Target, an SH3 beta-barrel fold-containing protein from Bacteroides: MKKQRKISLGKQEEWRNKRAKHIVFEKEYTETCAAWMVKRIEALIDYMQYGHAVIAYYKQDGTFCLVRATLRHYETDFGQPYDADKMYTTLVYQDVELQRWNTFRIENFLEWKPVV

Starting design, a 94-residue minibinder: QIKIIKETPEELEKSKKILIEKAKELIEYLRKDESLREYAEELEEEKKEIEEAKSILEIIKILKEKFSGKKNKEVKFRVKYLIAEAYFLLFELQ

Here is the predicted structure of the unmutated complex.
């Protein structure tokens, strides 16, 4: 089991709320939609710690992206564990096919599926 | 990025069933809000076009063309989500 951040429930809820508010502000989605998106993003971050995911999102210019992504090598490449809360409006990932690190803004997130 | 391999007729019909069910769920969600009801009716028409489509790529084209100009931000997200689901189905066939 990966060691989770053992922060208070209030602190974790604070970050979840900040992400949801950011999404609502940028896209004017409902709070319900934004909350759903944040839940999926949290699950994606957790999954990518040990596996590959296929992520669908739009770039800022409107381009649709479907990428195979992982965070498995983040600590090796950057010397410290990934802290998604530090830059809570973006999500970092390694593009498995290109072997490059990339990012997307969370308000542009659509969905992800695990690669089994 | 993703190599596209044309699906068989059986794979297409299975994919249509999945996408139609997701579209039905969205339609029901939109109907619960009077301000969104017109979008539900538009999606009913698109669902019919999806049923008649001859490929998953055609379904994606239908969704992109018919909803690209939608002004309601929640509806735009929901349609983009359907497009993503269609792409995931193509990916799974690879």
């Amino acid at each position: 089991m990966k060691k989770q951040r053992k922060i208070s429930l209030g602190k974790q809820e604070e970050w979840r709320n900040k992400r949801a508010k950011h999404i609502v502000f940028e896209k004017e989605y409902t709070e319900t939609c934004a909350a759903w998106m944040v839940k999926r993003i949290e699950a994606l971050i957790d999954y990518m710690q040990y596996g590959h995911a296929v992520i669908a999102y739009y770039k800022q210019d409107g381009t649709f992206c479907l990428v195979r992504a992982t965070l498995r090598h983040y600590e090796t490449d950057f010397g410290q564990p990934y802290d998604a809360d530090k830059m809570y409006t973006t999500l970092v990932y390694q593009d498995v096919e290109l072997q490059r690190w990339n990012t997307f803004r969370i308000e542009n997130f659509l969905e992800w599926k695990p690669v089994v | 990025q993703i190599k596209i391999i044309k699906e068989t007729p059986e794979e297409l019909e299975k994919s249509k069933k999945i996408l139609i069910e997701k579209a039905k769920e969205l339609i029901e969600y939109l109907r619960k809000d009077e301000s969104l009801r017109e979008y539900a009716e538009e999606l009913e028409e698109e669902k019919k076009e999806i049923e008649e489509a001859k490929s998953i790529l055609e379904i994606i084209k239908i969704l992109k063309e018919k909803f690209s100009g939608k002004k309601n931000k929640e509806v735009k997200f929901r349609v983009k989500y359907l497009i993503a689901e269609a792409y995931f189905l193509l990916f799974e066939l690879q």

The site combined a helical patch of the target (C33, W36, M37), the neighbouring E28–T30 loop, and a strand surface including V54, A56, Y58, F64, L66 and L110–K113. The binder lay across it mainly with its fourth helix. Binder E74 and F77 met the loop and helical patch, K80 and A84 lay against target L110, and Y87, F88 and F91 covered the strands. Binder E85 formed a salt bridge with target K113.

All structures and binding outcomes here were computed, not measured. Every mutation refers to the binder.

## Variant 1

With Q1→V and E74→W, the modelled interface deteriorated sharply. No reliable pose emerged. Q1, at the binder's tip, had only grazed the target, whereas E74 had hydrogen-bonded to target T30 and rested against C33. A bulky indole may have fitted that spot poorly.

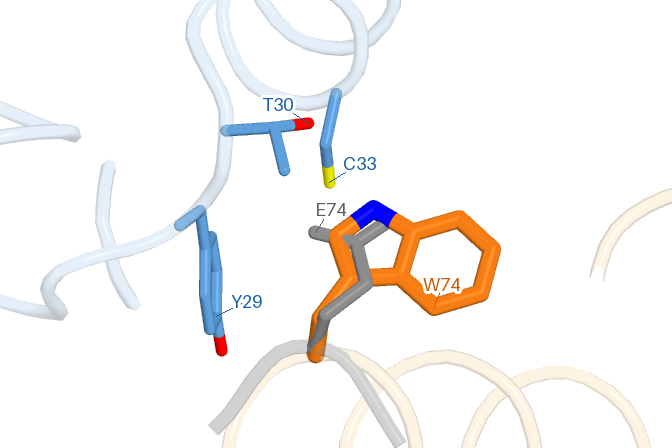
E74→W near target Y29, T30 and C33, with the old side chain gray, the new one orange and target residues blue. In every panel, a dashed line is a polar contact in that particular model; only those that persist from model to model count as bonds in the text.

## Variant 2

K73→D with F88→W was expected to be a much weaker binder. The complex could not be modelled confidently. F88 had nestled among target V54, A56, L66 and E111–K113, where tryptophan may have been too large. Aspartate at 73 would also have faced the like charge of target E28.

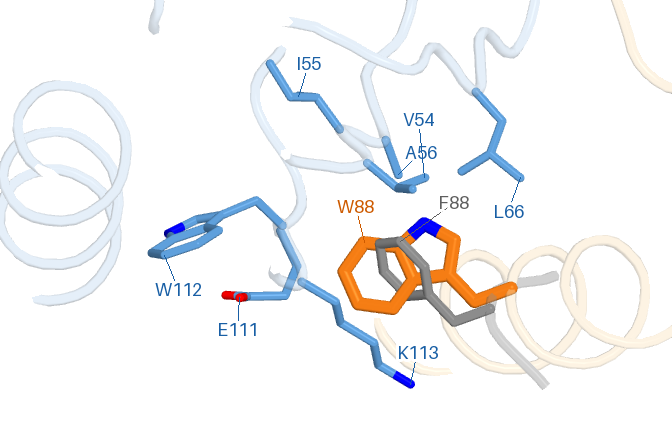
F88→W among target V54, A56, L66 and E111–K113.

## Variant 3

E74→L and F88→H made the modelled interface far worse. The binder's placement became uncertain. Leucine could not replace the hydrogen bonds to target T30, and histidine brought polar atoms to the largely nonpolar pocket around 88, but neither effect was isolated.

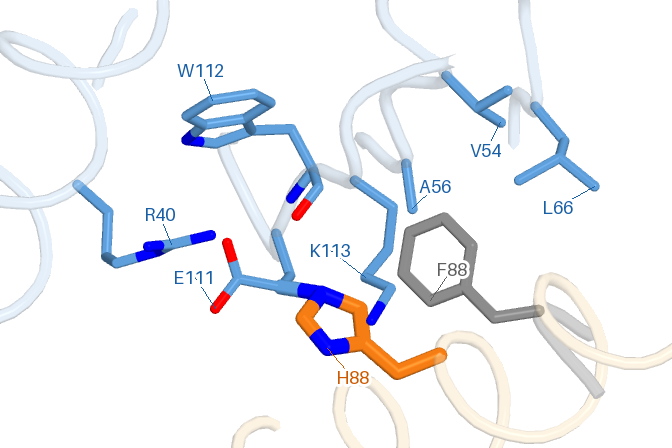
F88→H beside target V54, A56, L66 and W112.

## Variant 4

Combining A84→T with F88→L gave what was expected to be a far weaker binder. Again there was no dependable pose. A84 had sat against target L110, perhaps with no room for a branched side chain. Leucine kept position 88 hydrophobic, and its own effect could not be separated.

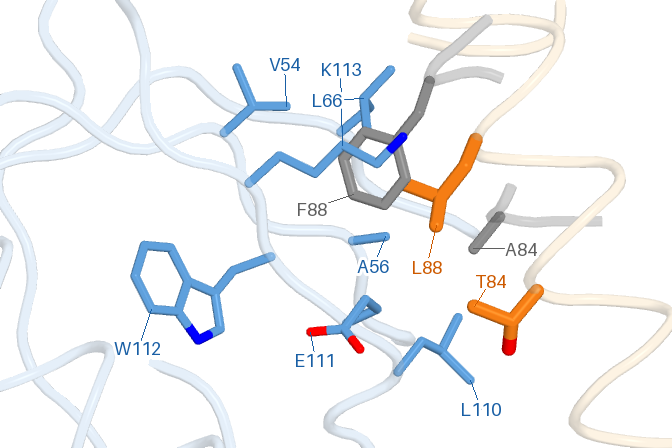
F88→L and A84→T near target V54, L66, L110 and W112.

## Variant 5

K80→D and Y81→V improved the modelled interface greatly. D80 kept the lysine's packing against target Y58 and L110 and added a hydrogen bond to Y58. V81 gave up the tyrosine's contacts with target W36 and E111 and settled on L110. The shorter side chains may have let the helix seat better, although binder K73 lost touch with target E28. Both mutations entered the running best.

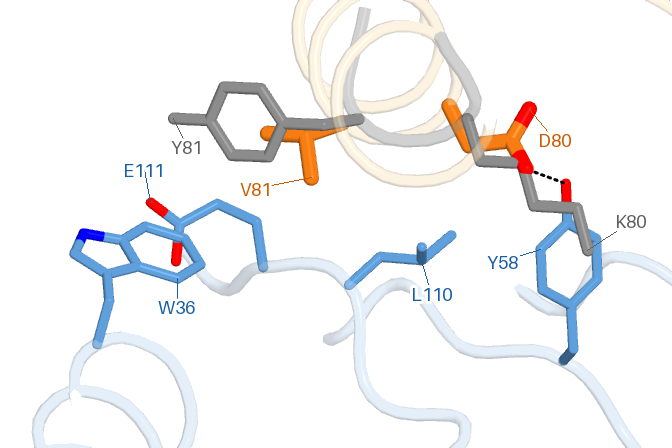
K80→D and Y81→V with target W36, Y58, L110 and E111.

## Variant 6

After E74→K and Y87→G, the modelled interface deteriorated badly. K74 found no steady partner in place of target T30 and C33. Glycine left target F64 and L66 nearly uncovered where the tyrosine ring had lain, and probably made the helix less stable. Binder V81 also came away from target L110.

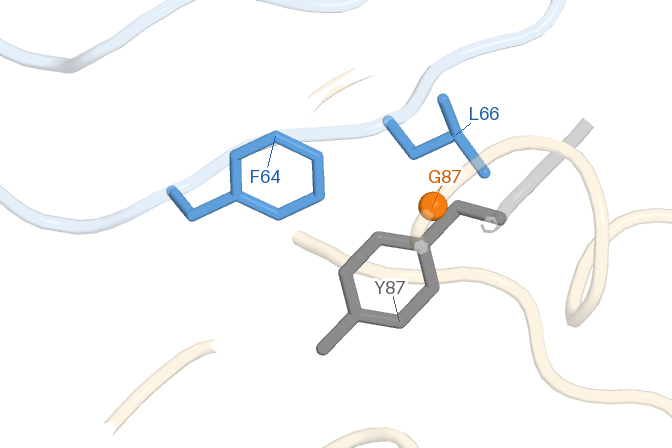
Y87→G opposite target F64 and L66.

## Variant 7

E74→Q with D80→S left the modelled interface essentially unchanged. Q74 still hydrogen-bonded to target T30, now including its backbone, and S80 preserved the bond to target Y58. Neutral polar groups apparently served as well as the acids. The running best was retained.

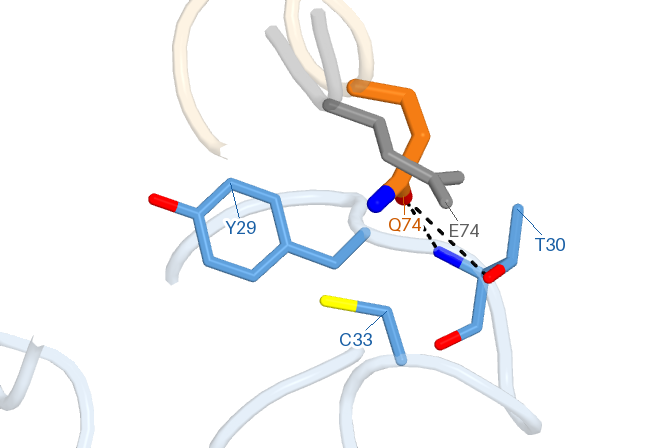
E74→Q beside target Y29, T30 and C33.

## Variant 8

The variant carrying F88→Y and Q94→E was expected to be a weaker binder. Y88 kept the phenylalanine's packing and added hydrogen bonds to the backbone of target V54, A56 and E111. The previously free terminal residue gained a backbone hydrogen bond to target R68. These gains did not explain the decline, though burying a hydroxyl may have cost more than its bonds repaid.

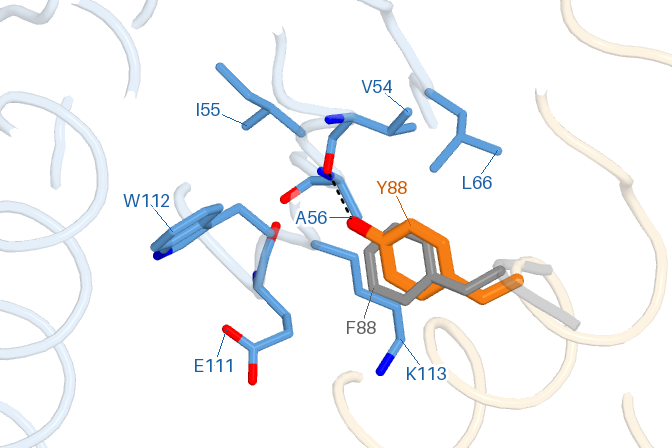
F88→Y among target V54, A56, L66 and E111–K113.

## Variant 9

Under E74→F and A84→I, the modelled interface was much poorer. No convincing pose was found. Phenylalanine could not hydrogen-bond to target T30 as E74 had. A84 had only brushed target A56 and F64 in the running best, but isoleucine may still have been too bulky there.

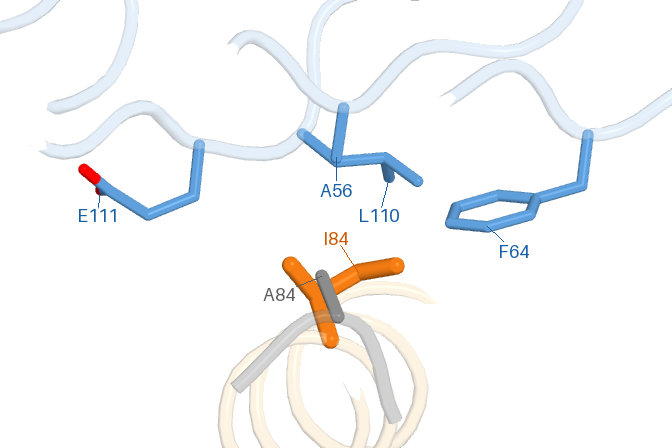
A84→I near target A56, F64, L110 and E111.

## Variant 10

E74→M, D80→R and F91→Y together were expected to give a stronger binder. M74 traded the hydrogen bond to target T30 for packing across Y29, T30 and C33, plausibly helped by its flexible, unbranched chain. R80 lost the bond to target Y58 but still lay against Y58 and L110. Y91 kept target L66, reached V54 and hydrogen-bonded to R68. The credit could not be divided, and all three were carried forward.

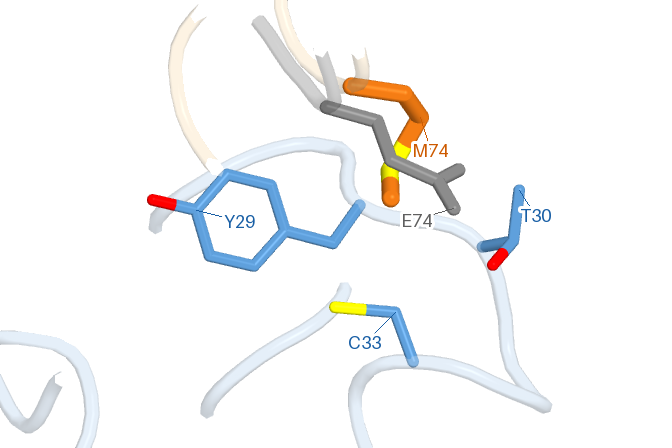
E74→M against target Y29, T30 and C33.

## Variant 11

With R80→E, E85→N and Y91→E, the modelled interface deteriorated. E80 hydrogen-bonded to target Y58 but left L110, and N85 lost the salt bridge to target K113. E91 formed salt bridges with target R68 and K113 but no longer covered V54. Binder E92 also paired with K113, while M74 slipped off target Y29 and C33. The new charge pairs apparently did not make up for the lost packing.

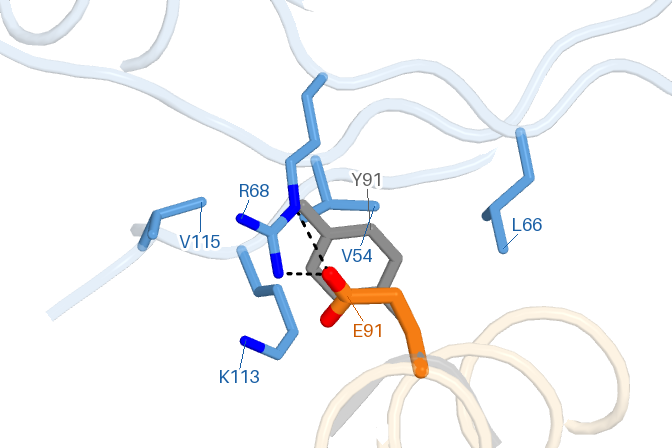
Y91→E near target V54, L66, R68 and K113.

## Variant 12

K73→E plus F77→W was expected to be a far weaker binder. Reversing the charge at 73 removed a salt bridge to target E28 and left the glutamate against Y29. W77 kept target Y29, C33 and M37 but lost W36 and L110, and binder M74 lost target Y29 and T30. The larger ring may have displaced this end of the helix.

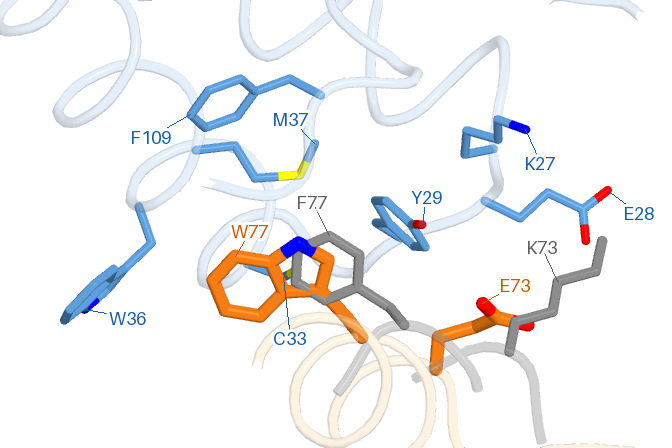
F77→W and K73→E with target E28, Y29, C33, W36 and M37.

## Variant 13

The modelled interface under M74→Y and E85→K deteriorated markedly. Of methionine's partners, Y74 retained only target C33. K85 had no steady contact, and the salt bridge to target K113 was gone. Binder F77 and V81 both left target L110, and R80 approached the like charge of target K27, suggesting a wider shift.

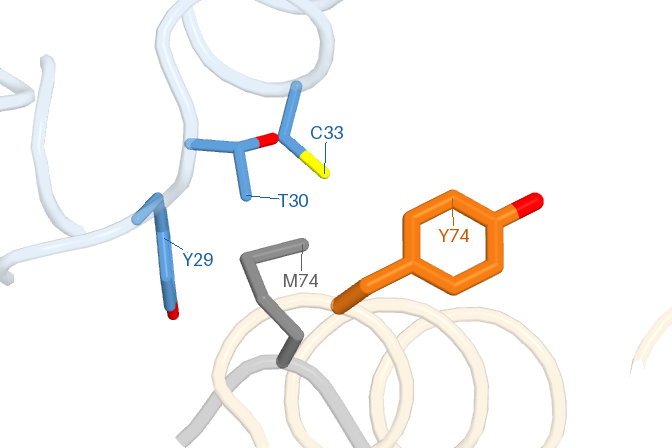
M74→Y beside target Y29, T30 and C33.

## Variant 14

K73→Y and Y87→D yielded what was expected to be a much weaker binder. Its position on the target was unresolved. Tyrosine could not form the salt bridge to target E28, and aspartate would have put a charge against hydrophobic target F64 and L66.

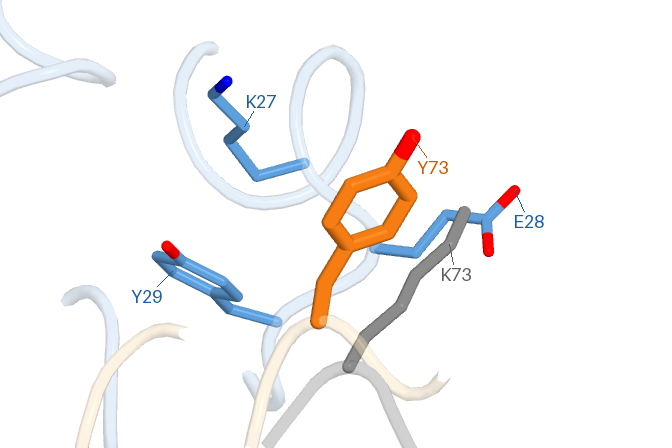
K73→Y near target K27, E28 and Y29.

## Variant 15

For K73→F with F88→I, the modelled interface deteriorated severely. No trustworthy pose remained. The partner for target E28 was again removed, and isoleucine, branched close to the backbone, may have fitted poorly into the pocket by target V54 and L66.

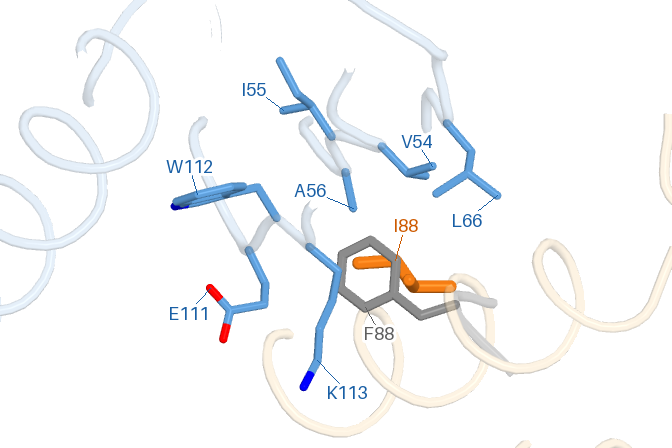
F88→I among target V54, A56, L66 and E111–K113.

## Variant 16

I50→F and I60→V left the modelled interface about level. These positions, in the binder's second and third helices, had no steady target contact before or after. Binder I2 picked up target V67 without evident benefit, and neither mutation was kept.

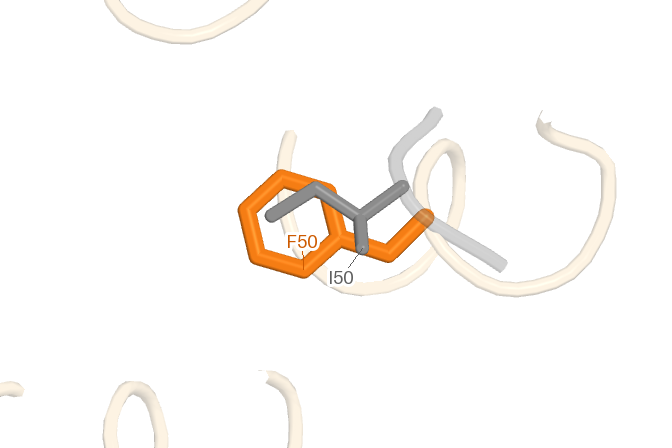
I50→F, with no target residue close enough to be drawn.

## Variant 17

Pairing F88→W with Y91→V was expected to produce a far weaker binder. The pose was unreliable, as with the earlier tryptophan at 88, which again suggested crowding. Valine also lacked the reach and hydroxyl with which Y91 had met target V54, L66 and R68.

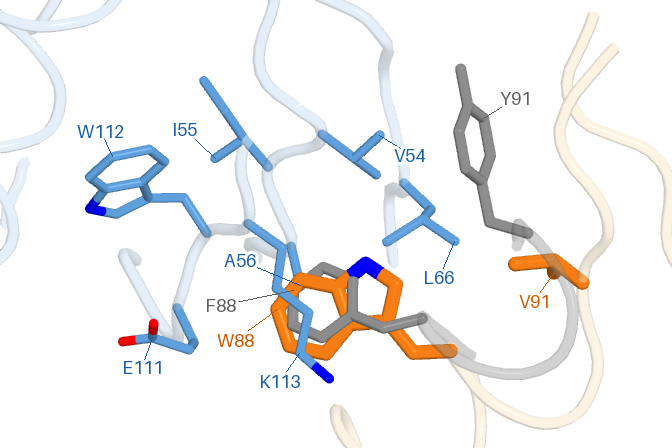
F88→W and Y91→V near target V54, L66 and K113.

## Variant 18

With F77→H and F88→L, the modelled interface improved. H77 hydrogen-bonded to target Y29 and still touched M37, but gave up C33, W36 and L110. L88 kept the phenylalanine's partners except target A56. Elsewhere, Y87 left target L66, while the binder's own Y29, in its first helix, gained a hydrogen bond to target T30 and packed against T32 and W36. The smaller side chains may have allowed this reseating.

Both mutations joined the running best. Leucine was thus acceptable at 88 here, which pointed to A84→T as the likelier problem in variant 4, although the backgrounds differed.

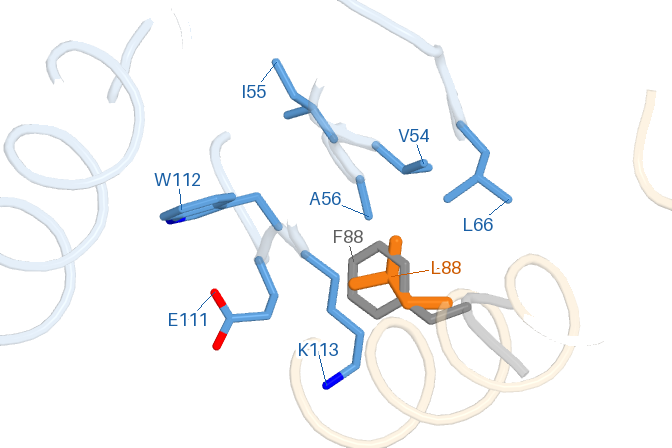
F88→L among target V54, L66 and E111–K113.

## Variant 19

V81→L, A84→T and L88→Q made the modelled interface much worse. The binder could not be placed with confidence. V81 and A84 had both rested on target L110, where larger residues may have crowded, and glutamine would have put a polar amide beside target V54 and L66.

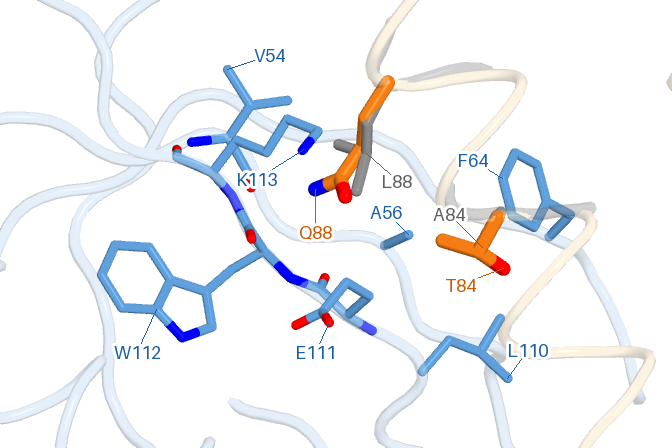
L88→Q and A84→T, laid onto the earlier design's pose, near target V54, A56, L110 and W112.

## Final design

The best design was variant 18: QIKIIKETPEELEKSKKILIEKAKELIEYLRKDESLREYAEELEEEKKEIEEAKSILEIIKILKEKFSGKKNKMVKHRVRVLIAEAYLLLYELQ

It carried E74→M, F77→H, K80→R, Y81→V, F88→L and F91→Y. Its interface was predicted confidently, and it was expected to be a far stronger binder than the start.

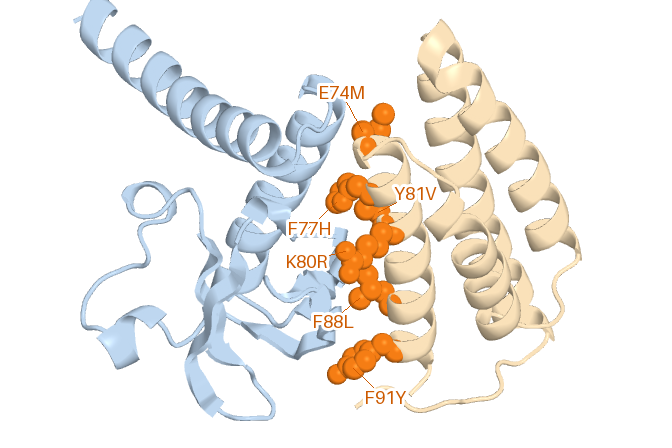
The final complex, with the target pale blue, the binder pale orange and side chains differing from the start as orange spheres.

## What the target wants

The predictions favored one helix running from the target's E28–T30 loop to its hydrophobic strand surface. Most of the evidence came from combined mutations, so preferences at single positions are inferences.

At the loop end, they favored binder K73 opposite target E28, and an unbranched residue at 74: methionine for packing, or glutamate or glutamine for hydrogen bonding to target T30. Histidine or phenylalanine suited 77, and a tyrosine from the binder's first helix added contact with target T30 and W36.

In the middle, compact V81 and A84 suited target L110. Position 80 tolerated acidic, neutral and basic residues against target Y58, and binder E85 paired with target K113.

On the strands, the predictions favored leucine or phenylalanine at 88, in the pocket by target V54, L66 and W112, flanked by aromatic rings at 87 for target F64 and at 91 for V54 and L66.

They disfavored variants with aromatics, leucine or lysine at 74, tryptophan at 77, branched residues at 84, and tryptophan, isoleucine or polar groups at 88. Variants that replaced K73, E85 or Y87 also fared worse, and extra hydrogen bonds or salt bridges did not by themselves ensure a better modelled interface.